Our target is an SCP2 domain-containing protein from Actinomycetota: MNKEIFNYLETVTQSLNINNKDNLNKIYLQIISDEDITTINLGNSNIGFENEVDYLIIKMDESTFFNLKDNKKHPEDLMFDEKIKIKGNLDLLK

We start from this antibody Fv, with VH and VL each numbered sequentially: VH: EVQLVQSGAEVKKPGSSVKVSCKASGGTFNKHPYSWVRQAPGQGLEWMGVIDLPYGTTNYAQKFQGRVTITADESTSTAYMELSSLRSEDTAVYYCARMVDVGEAAISWGQGTLVTVSS VL: NFMLTQPHSVSESPGKTVTISCTRSSGSINSVRVQWYQQRPGSAPTTVIYEGDDRRSGVPDRFSGSIDSSSNSASLTISGLKTEDEADYYCQSYDSSLKAVVFGGGTKLTVL

Modelled complex:
């Protein structure tokens, strides 16, 4: 996994329209490839699951992450194309 | 794609030691934990321990504490498992597994190494 | 501290559906910590389901995972059974207090 992802977590959080900062500790970004799966807590940038009861997981590959970081694709289009998948409590986005 | 290639089968006498190697290719060796899991003939999978390479720490199953040592050589991208004081019940296929992180899924498995302990 | 209990064996005909259970003995089952592995005879295990219900890359969508909090169990469901699905299946979880991986006892699936 490209370590530059950590430099752009806040930018991608904004691109995903995650405006409620109170819930970030329950929201995980998961970067998935054939070789690797990395789970990042958006509240503290730590790797791995910390809250296993009430959570949201946003799944994408590296190329999708950088497309969001560079504003090359809208998140709605990426979700329609199944480039972004979401699992868990959607109310955490509100 | 990460491949894990293990050392060949071994026949050992009771009381001796065995060291099995697991060479990783096609990925980032020092970014993942590596577990060792064994399987006796006709039996299920049994976790032996893990080396968490980002931190260099190890954890062993209680059953193997004191007999198992898990190490790694980053320069050769190779994990090792050594089991000492071998007994006949240690006859098994020994697998290495590359983990997403500690407590998460295995993402790659080695082909297995048969260790036979007989007199 | 906890055990994962699976049926010893299950069998079903090609084209049908089977479900393999995995029951946690104490403490609450947690989907993010549940994985399923397939092991064909003579082969190393492979990962089919992670985090309770996510398929590993290349796994057909006829394999699915689920969690039932009320029975404290996980399930692996295989629909449209094929003869190549004949294998041993293991659930796996993690005891964070012991920092130890826990496997279920395994289930032998026979496709008749």
């Amino acid at each position: 996994m490209n370590k530059e992802i950590f430099n752009y977590l806040e930018t991608v959080t904004q691109s995903l329209n995650i405006n409620n900062k109170d819930n970030l500790n329950k929201i995980y970004l998961q970067i998935i490839s054939d070789e690797d799966i990395t789970t990042i807590n958006l509240g503290n940038s730590n790797i791995g699951f910390e809250n296993e009861v009430d959570y949201l997981i946003i799944k994408m590959d590296e190329s999708t992450f950088f497309n969001l970081k560079d504003n090359k694709k809208h998140p709605e289009d990426l979700m329609f194309d199944e480039k972004i998948k979401i699992k868990g409590n959607l109310d955490l986005l509100k | 794609e990460v491949q894990l290639v293990q050392s060949g089968a071994e026949v050992k006498k009771p009381g001796s030691s065995v060291k099995v190697s697991c060479k990783a290719s096609g990925g980032t060796f020092n970014k993942h934990p590596y577990s060792w899991v064994r399987q006796a003939p006709g039996q299920g999978l049994e976790w032996m321990g893990v080396i968490d390479l980002p931190y260099g720490t190890t954890n062993y199953a209680q059953k193997f504490q004191g007999r198992v040592t898990i190490t790694a050589d980053e320069s050769t991208s190779t994990a090792y498992m050594e089991l000492s004081s071998l007994r006949s019940e240690d006859t098994a296929v020994y697998y290495c597994a590359r983990m997403v992180d500690v407590g998460e899924a295995a993402i790659s498995w080695g082909q297995g190494t048969l260790v036979t302990v007989s007199s | 501290n906890f055990m994962l209990t699976q049926p010893h064996s299950v069998s079903e005909s090609p084209g049908k559906t089977v479900t393999i259970s995995c029951t946690r003995s104490s403490g609450s089952i947690n989907s993010v910590r549940v994985q399923w592995y397939q092991q064909r005879p003579g082969s190393a295990p492979t990962t089919v389901i992670y985090e309770g219900d996510d398929r590993r890359s290349g796994v057909p969508d006829r394999f699915s995972g689920s969690i039932d909090s009320s029975s404290n169990s996980a399930s692996l469901t295989i629909s449209g059974l094929k003869t190549e699905d004949e294998a041993d299946y293991y659930c796996q979880s993690y005891d964070s207090s012991l920092k130890a991986v826990v496997f279920g006892g395994g289930t032998k699936l026979t496709v008749l």

Every structure and binding outcome here is a computer prediction rather than a measurement.

In the first round, after VL p.Arg56Asn and p.Ser57Tyr, binding is predicted to deteriorate. Both original CDR-L2 residues hydrogen-bond to target Asp34, the arginine to its backbone. The variant cannot be placed reliably, so I can only suspect that it loses this hold. We keep the starting design.

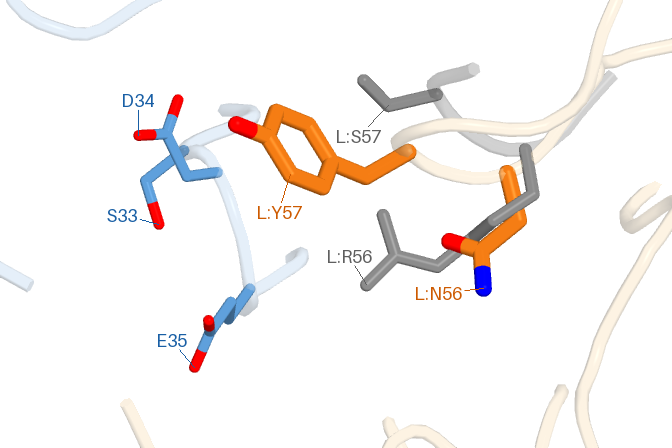
VL p.Arg56Asn and p.Ser57Tyr appear beside target Asp34 and Glu35, with old side chains gray, new ones orange and target residues blue. Here and below, any dashes link polar atoms that lie close in one sampled model; a bond that most other predictions lack is treated as absent in the text.

Next we log VH p.Arg98Pro and VL p.Asn30Ser. Predicted affinity worsens sharply. VH Arg98 normally bonds to the backbone of target Glu35, and VL Asn30 to target Glu52. No dependable pose emerges, but proline cannot donate that hydrogen bond and may also distort CDR-H3.

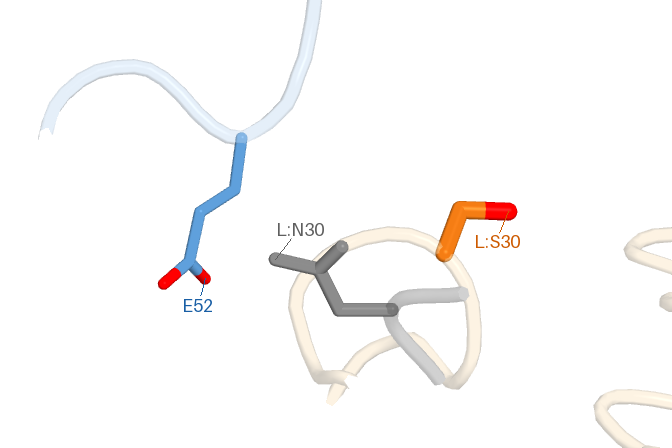
VL p.Asn30Ser is overlaid on the earlier pose beside target Glu52.

The way I see it, VH p.Glu104Thr with VL p.Arg33Phe is a non-event for predicted binding. VH Glu104 only grazes the target, and threonine makes no lasting contact. VL position 33 trades a salt bridge with target Glu52 for packing against target Phe49. Gains and losses may cancel, and the current lead stays.

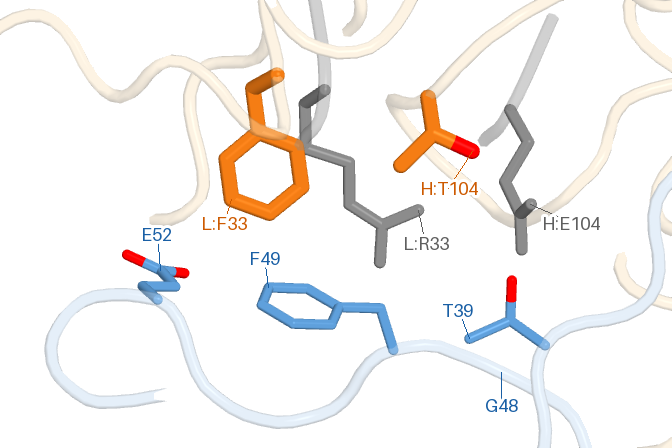
VL p.Arg33Phe and VH p.Glu104Thr are shown with target Thr39, Phe49 and Glu52.

In simulations, the variant with VH p.Tyr55Arg and VL p.Val32Gly binds far more favorably than the current lead. In CDR-H2, an idle tyrosine gives way to a salt bridge with target Glu50. In CDR-L1, glycine gives up valine's packing against target Phe49, Glu52 and Tyr55, while neighboring VL Arg33 loses its salt bridge and settles against target Phe49. Removing the branched valine may make room for this, though the edits aren't tested separately. Both carry forward.

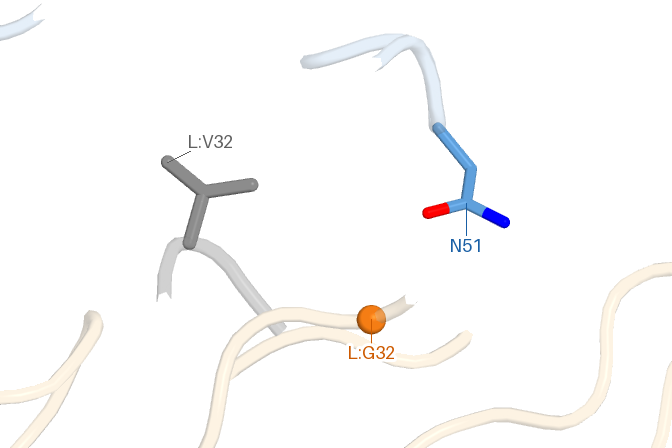
VL p.Val32Gly appears near target Asn51, with the old binder overlaid on the new pose.

Combining VH p.Val100Phe with VL p.Arg33Phe weakens predicted binding. VH Val100 rests against target Ile37, whereas the ring spreads across target Asp34 through Ile37. VL Phe33 cannot keep arginine's bond to the backbone of target Glu50. The binder shifts, perhaps to accommodate the bulk in CDR-H3.

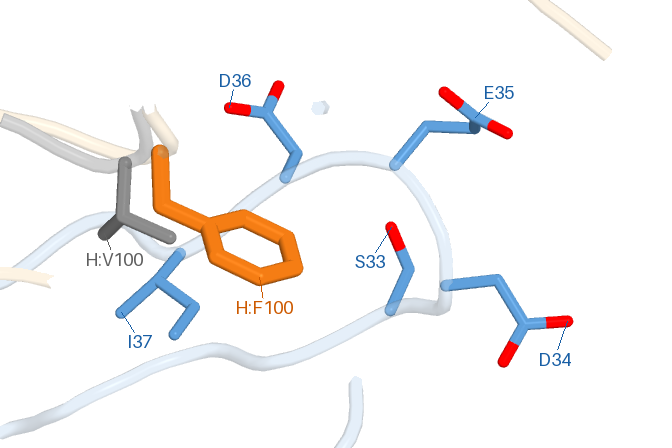
VH p.Val100Phe appears with target Ser33 through Ile37, the old binder overlaid on the new pose.

Now the binder is changed by VH p.Lys31Thr and p.Asp101Ala, and what follows is a predicted enhancement. Threonine keeps lysine's contact with target Ile47. Alanine still lies against target Gly48 and Phe49, giving up a backbone hydrogen bond but removing a negative charge near target Glu50. Less repulsion may help, as may a new bond from VH His32 to the backbone of target Ile37. This becomes the current lead.

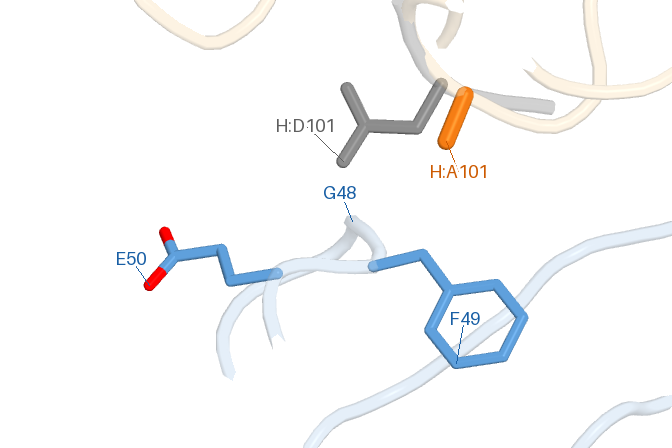
VH p.Asp101Ala is shown with target Gly48, Phe49 and Glu50.

After VH p.Ile107Trp and VL p.Ser96Asn, modelled binding deteriorates badly. Isoleucine touches target Asp36 and Ile37, while tryptophan keeps only the latter. In CDR-L3, asparagine loses serine's hydrogen bond to target Glu52. Several VH packing contacts also disappear, suggesting that the large ring unsettles its neighbors.

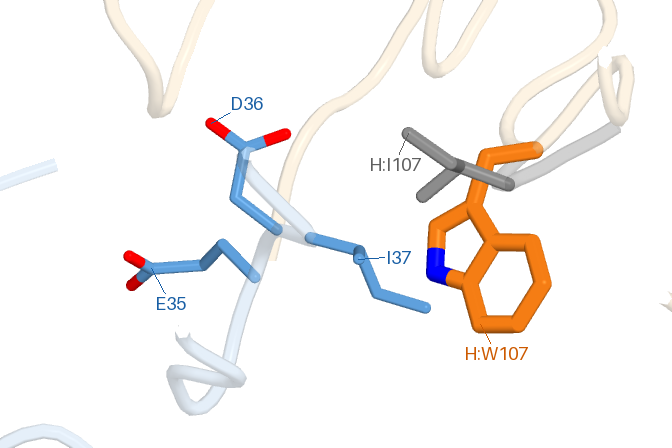
VH p.Ile107Trp is shown with target Glu35, Asp36 and Ile37.

We log VH p.Arg55Lys and p.Glu104Gly. Computed affinity falls steeply. Lysine lies against target Asn46 instead of pairing with target Glu50, and glycine scarcely reaches target Phe49, where glutamate packs. The pose moves, and VH Ala101 and VL Arg33 also leave that ring. I suspect that uncovering it is costly.

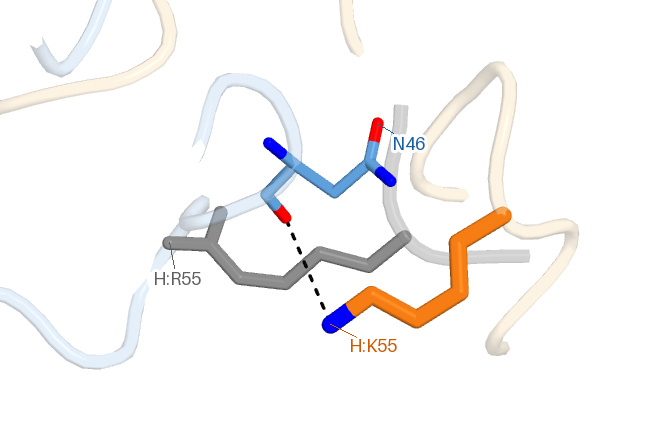
VH p.Arg55Lys appears near target Asn46, with the old binder overlaid on the new pose.

As I read it, VH p.Arg55Glu with VL p.Gly32Asn is a gain for predicted binding. The salt bridge to target Glu50 disappears, so it seems dispensable, and neither new residue holds a steady target contact. VL Arg33 adds packing against target Tyr55, but otherwise the contacts explain little. Both edits join the current lead.

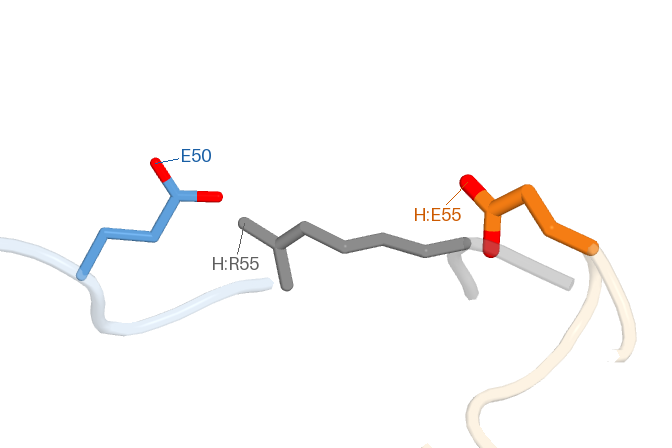
VH p.Arg55Glu is shown with target Glu50.

In the simulated complex, the VL p.Arg33Ser and p.Ser57Tyr variant binds far less favorably than the current lead. VL position 57 touches target Glu35 either way. VL Ser33, however, loses arginine's packing against target Phe49 and Tyr55. A long side chain can lie across aromatic rings, and serine is probably too short.

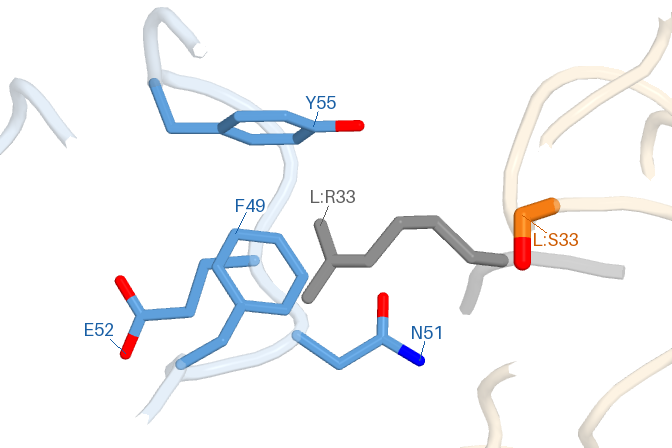
VL p.Arg33Ser is shown with target Phe49 and Tyr55.

Pairing VL p.Asn32Ala with p.Arg33Phe weakens computed binding. VL position 32 stays out of steady contact, while phenylalanine keeps both aromatic partners and adds target Ile57. Yet VL Glu51 loses its packing against target Phe49, and VL Asp54 against target Lys59. A local gain may come at CDR-L2's expense.

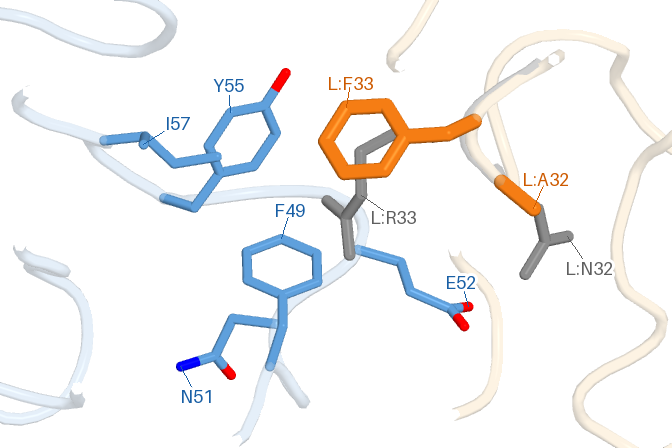
VL p.Asn32Ala and p.Arg33Phe appear with target Phe49, Tyr55 and Ile57.

This round changes the binder by VL p.Asn30Ser and p.Arg33Phe, and the prediction is impairment. Serine gives up only a glancing contact with target Val53. The ring again reaches target Ile57, and the same CDR-L2 packing goes, which casts suspicion on phenylalanine without isolating it.

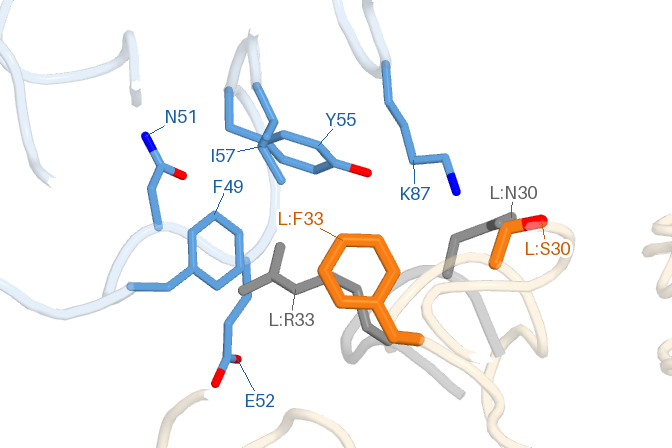
VL p.Asn30Ser and p.Arg33Phe appear with target Phe49, Tyr55, Ile57 and Lys87.

After VH p.Ala101Tyr and VL p.Asp54Glu, binding is expected to deteriorate. Tyrosine keeps alanine's contact with target Phe49 and adds target Gly48. The longer acid keeps a salt bridge with target Lys87 but switches the other from target Lys59 to Lys85, and VL Arg33 leaves target Tyr55. Preserving charge need not preserve geometry, though either edit could be responsible.

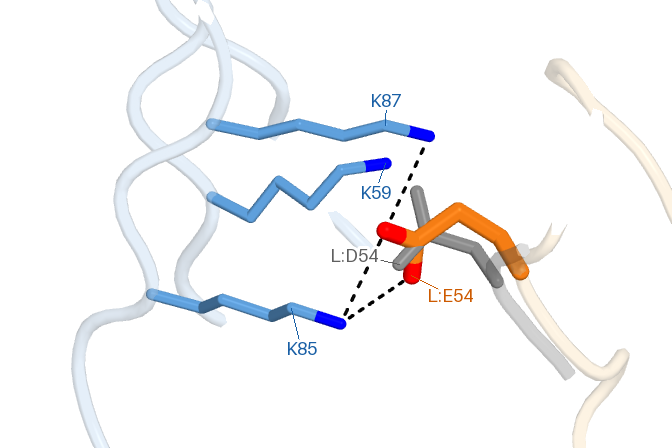
VL p.Asp54Glu is shown with target Lys59, Lys85 and Lys87.

We log VH p.Val100Trp and VL p.Tyr50Ile. Predicted affinity worsens greatly. Both original residues press against target Ile37, one from CDR-H3 and one from the VL framework. Enlarging one while shrinking the other plausibly spoils that fit, but we have no trustworthy pose to check.

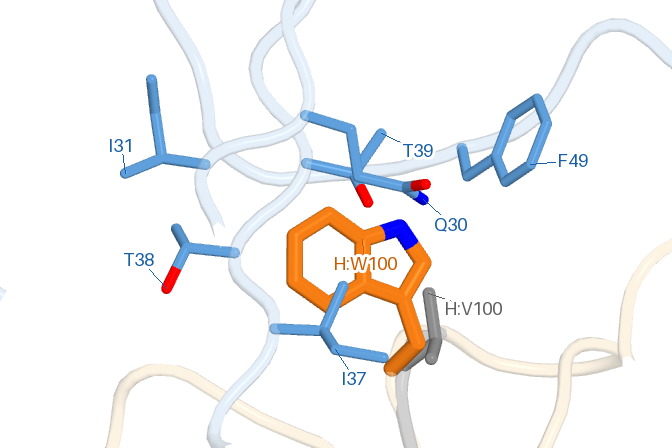
VH p.Val100Trp is overlaid on the earlier pose near target Gln30, Ile37 and Phe49.

To my eye, VH p.Ile107Phe with VL p.Arg33Phe is a large loss for modelled binding. Both rings keep their predecessors' partners, target Ile37 for VH and target Phe49 and Tyr55 for VL, so direct contacts don't explain it. The cost may lie elsewhere, as VH Glu1, Val2 and Ala101 lose contacts with target Asp34, Asp36 and Phe49, respectively.

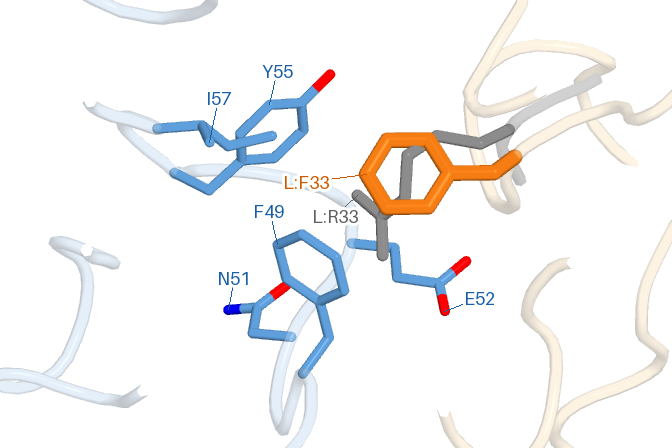
VL p.Arg33Phe is shown with target Phe49, Tyr55 and Ile57.

In simulations, the VH p.Thr31Lys and VL p.Arg33Phe variant binds much less favorably than the current lead. Lysine still touches target Ile47, and phenylalanine again adds target Ile57. But VH His32 loses the bond to target Ile37 that appears in the round introducing VH Thr31, hinting that threonine helps position CDR-H1.

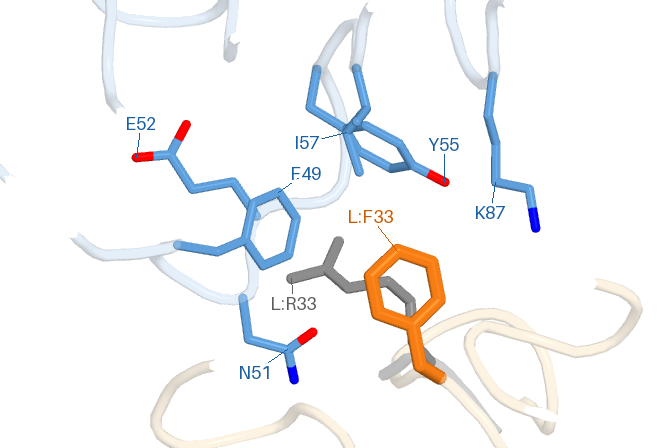
VL p.Arg33Phe appears with target Phe49, Tyr55, Ile57 and Lys87.

The best design is therefore the lead from round nine, predicted to bind far better than the start. Relative to that start, it carries VH p.Lys31Thr, p.Tyr55Glu and p.Asp101Ala, plus VL p.Val32Asn: VH: EVQLVQSGAEVKKPGSSVKVSCKASGGTFNTHPYSWVRQAPGQGLEWMGVIDLPEGTTNYAQKFQGRVTITADESTSTAYMELSSLRSEDTAVYYCARMVAVGEAAISWGQGTLVTVSS VL: NFMLTQPHSVSESPGKTVTISCTRSSGSINSNRVQWYQQRPGSAPTTVIYEGDDRRSGVPDRFSGSIDSSSNSASLTISGLKTEDEADYYCQSYDSSLKAVVFGGGTKLTVL

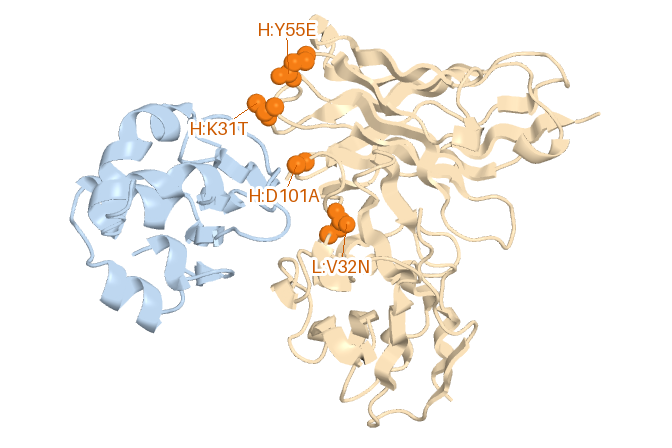
The whole final complex shows the target in pale blue and the binder in pale orange, with side chains that differ from the start as orange spheres.

So what does this target want? The predictions favor snug packing at two patches. Target Ile37 takes aliphatic VH Val100 and Ile107 alongside aromatic VL Tyr50. Target Phe49 takes small, neutral VH Ala101 and the longer side chains of VH Glu104, VL Glu51 and VL Arg33, the last also covering target Tyr55.

Around these patches, the favored design keeps acidic VL Glu51, Asp53 and Asp54 facing target Lys59 and Lys87, while VH Arg98 and VL Arg56 hold the acidic stretch at target Glu35 and Asp36. It also has threonine at VH 31 and needs no direct contact from VH 55 or VL 32.

Because the edits come in pairs, single-position rules remain inferences. Still, the predictions argue against aromatic bulk at VH 100 and 107, proline at VH 98, and cutting VL 33 or VH 104 down to the smallest side chains. Phenylalanine at VL 33 never features in a predicted gain, even when it touches more of the target.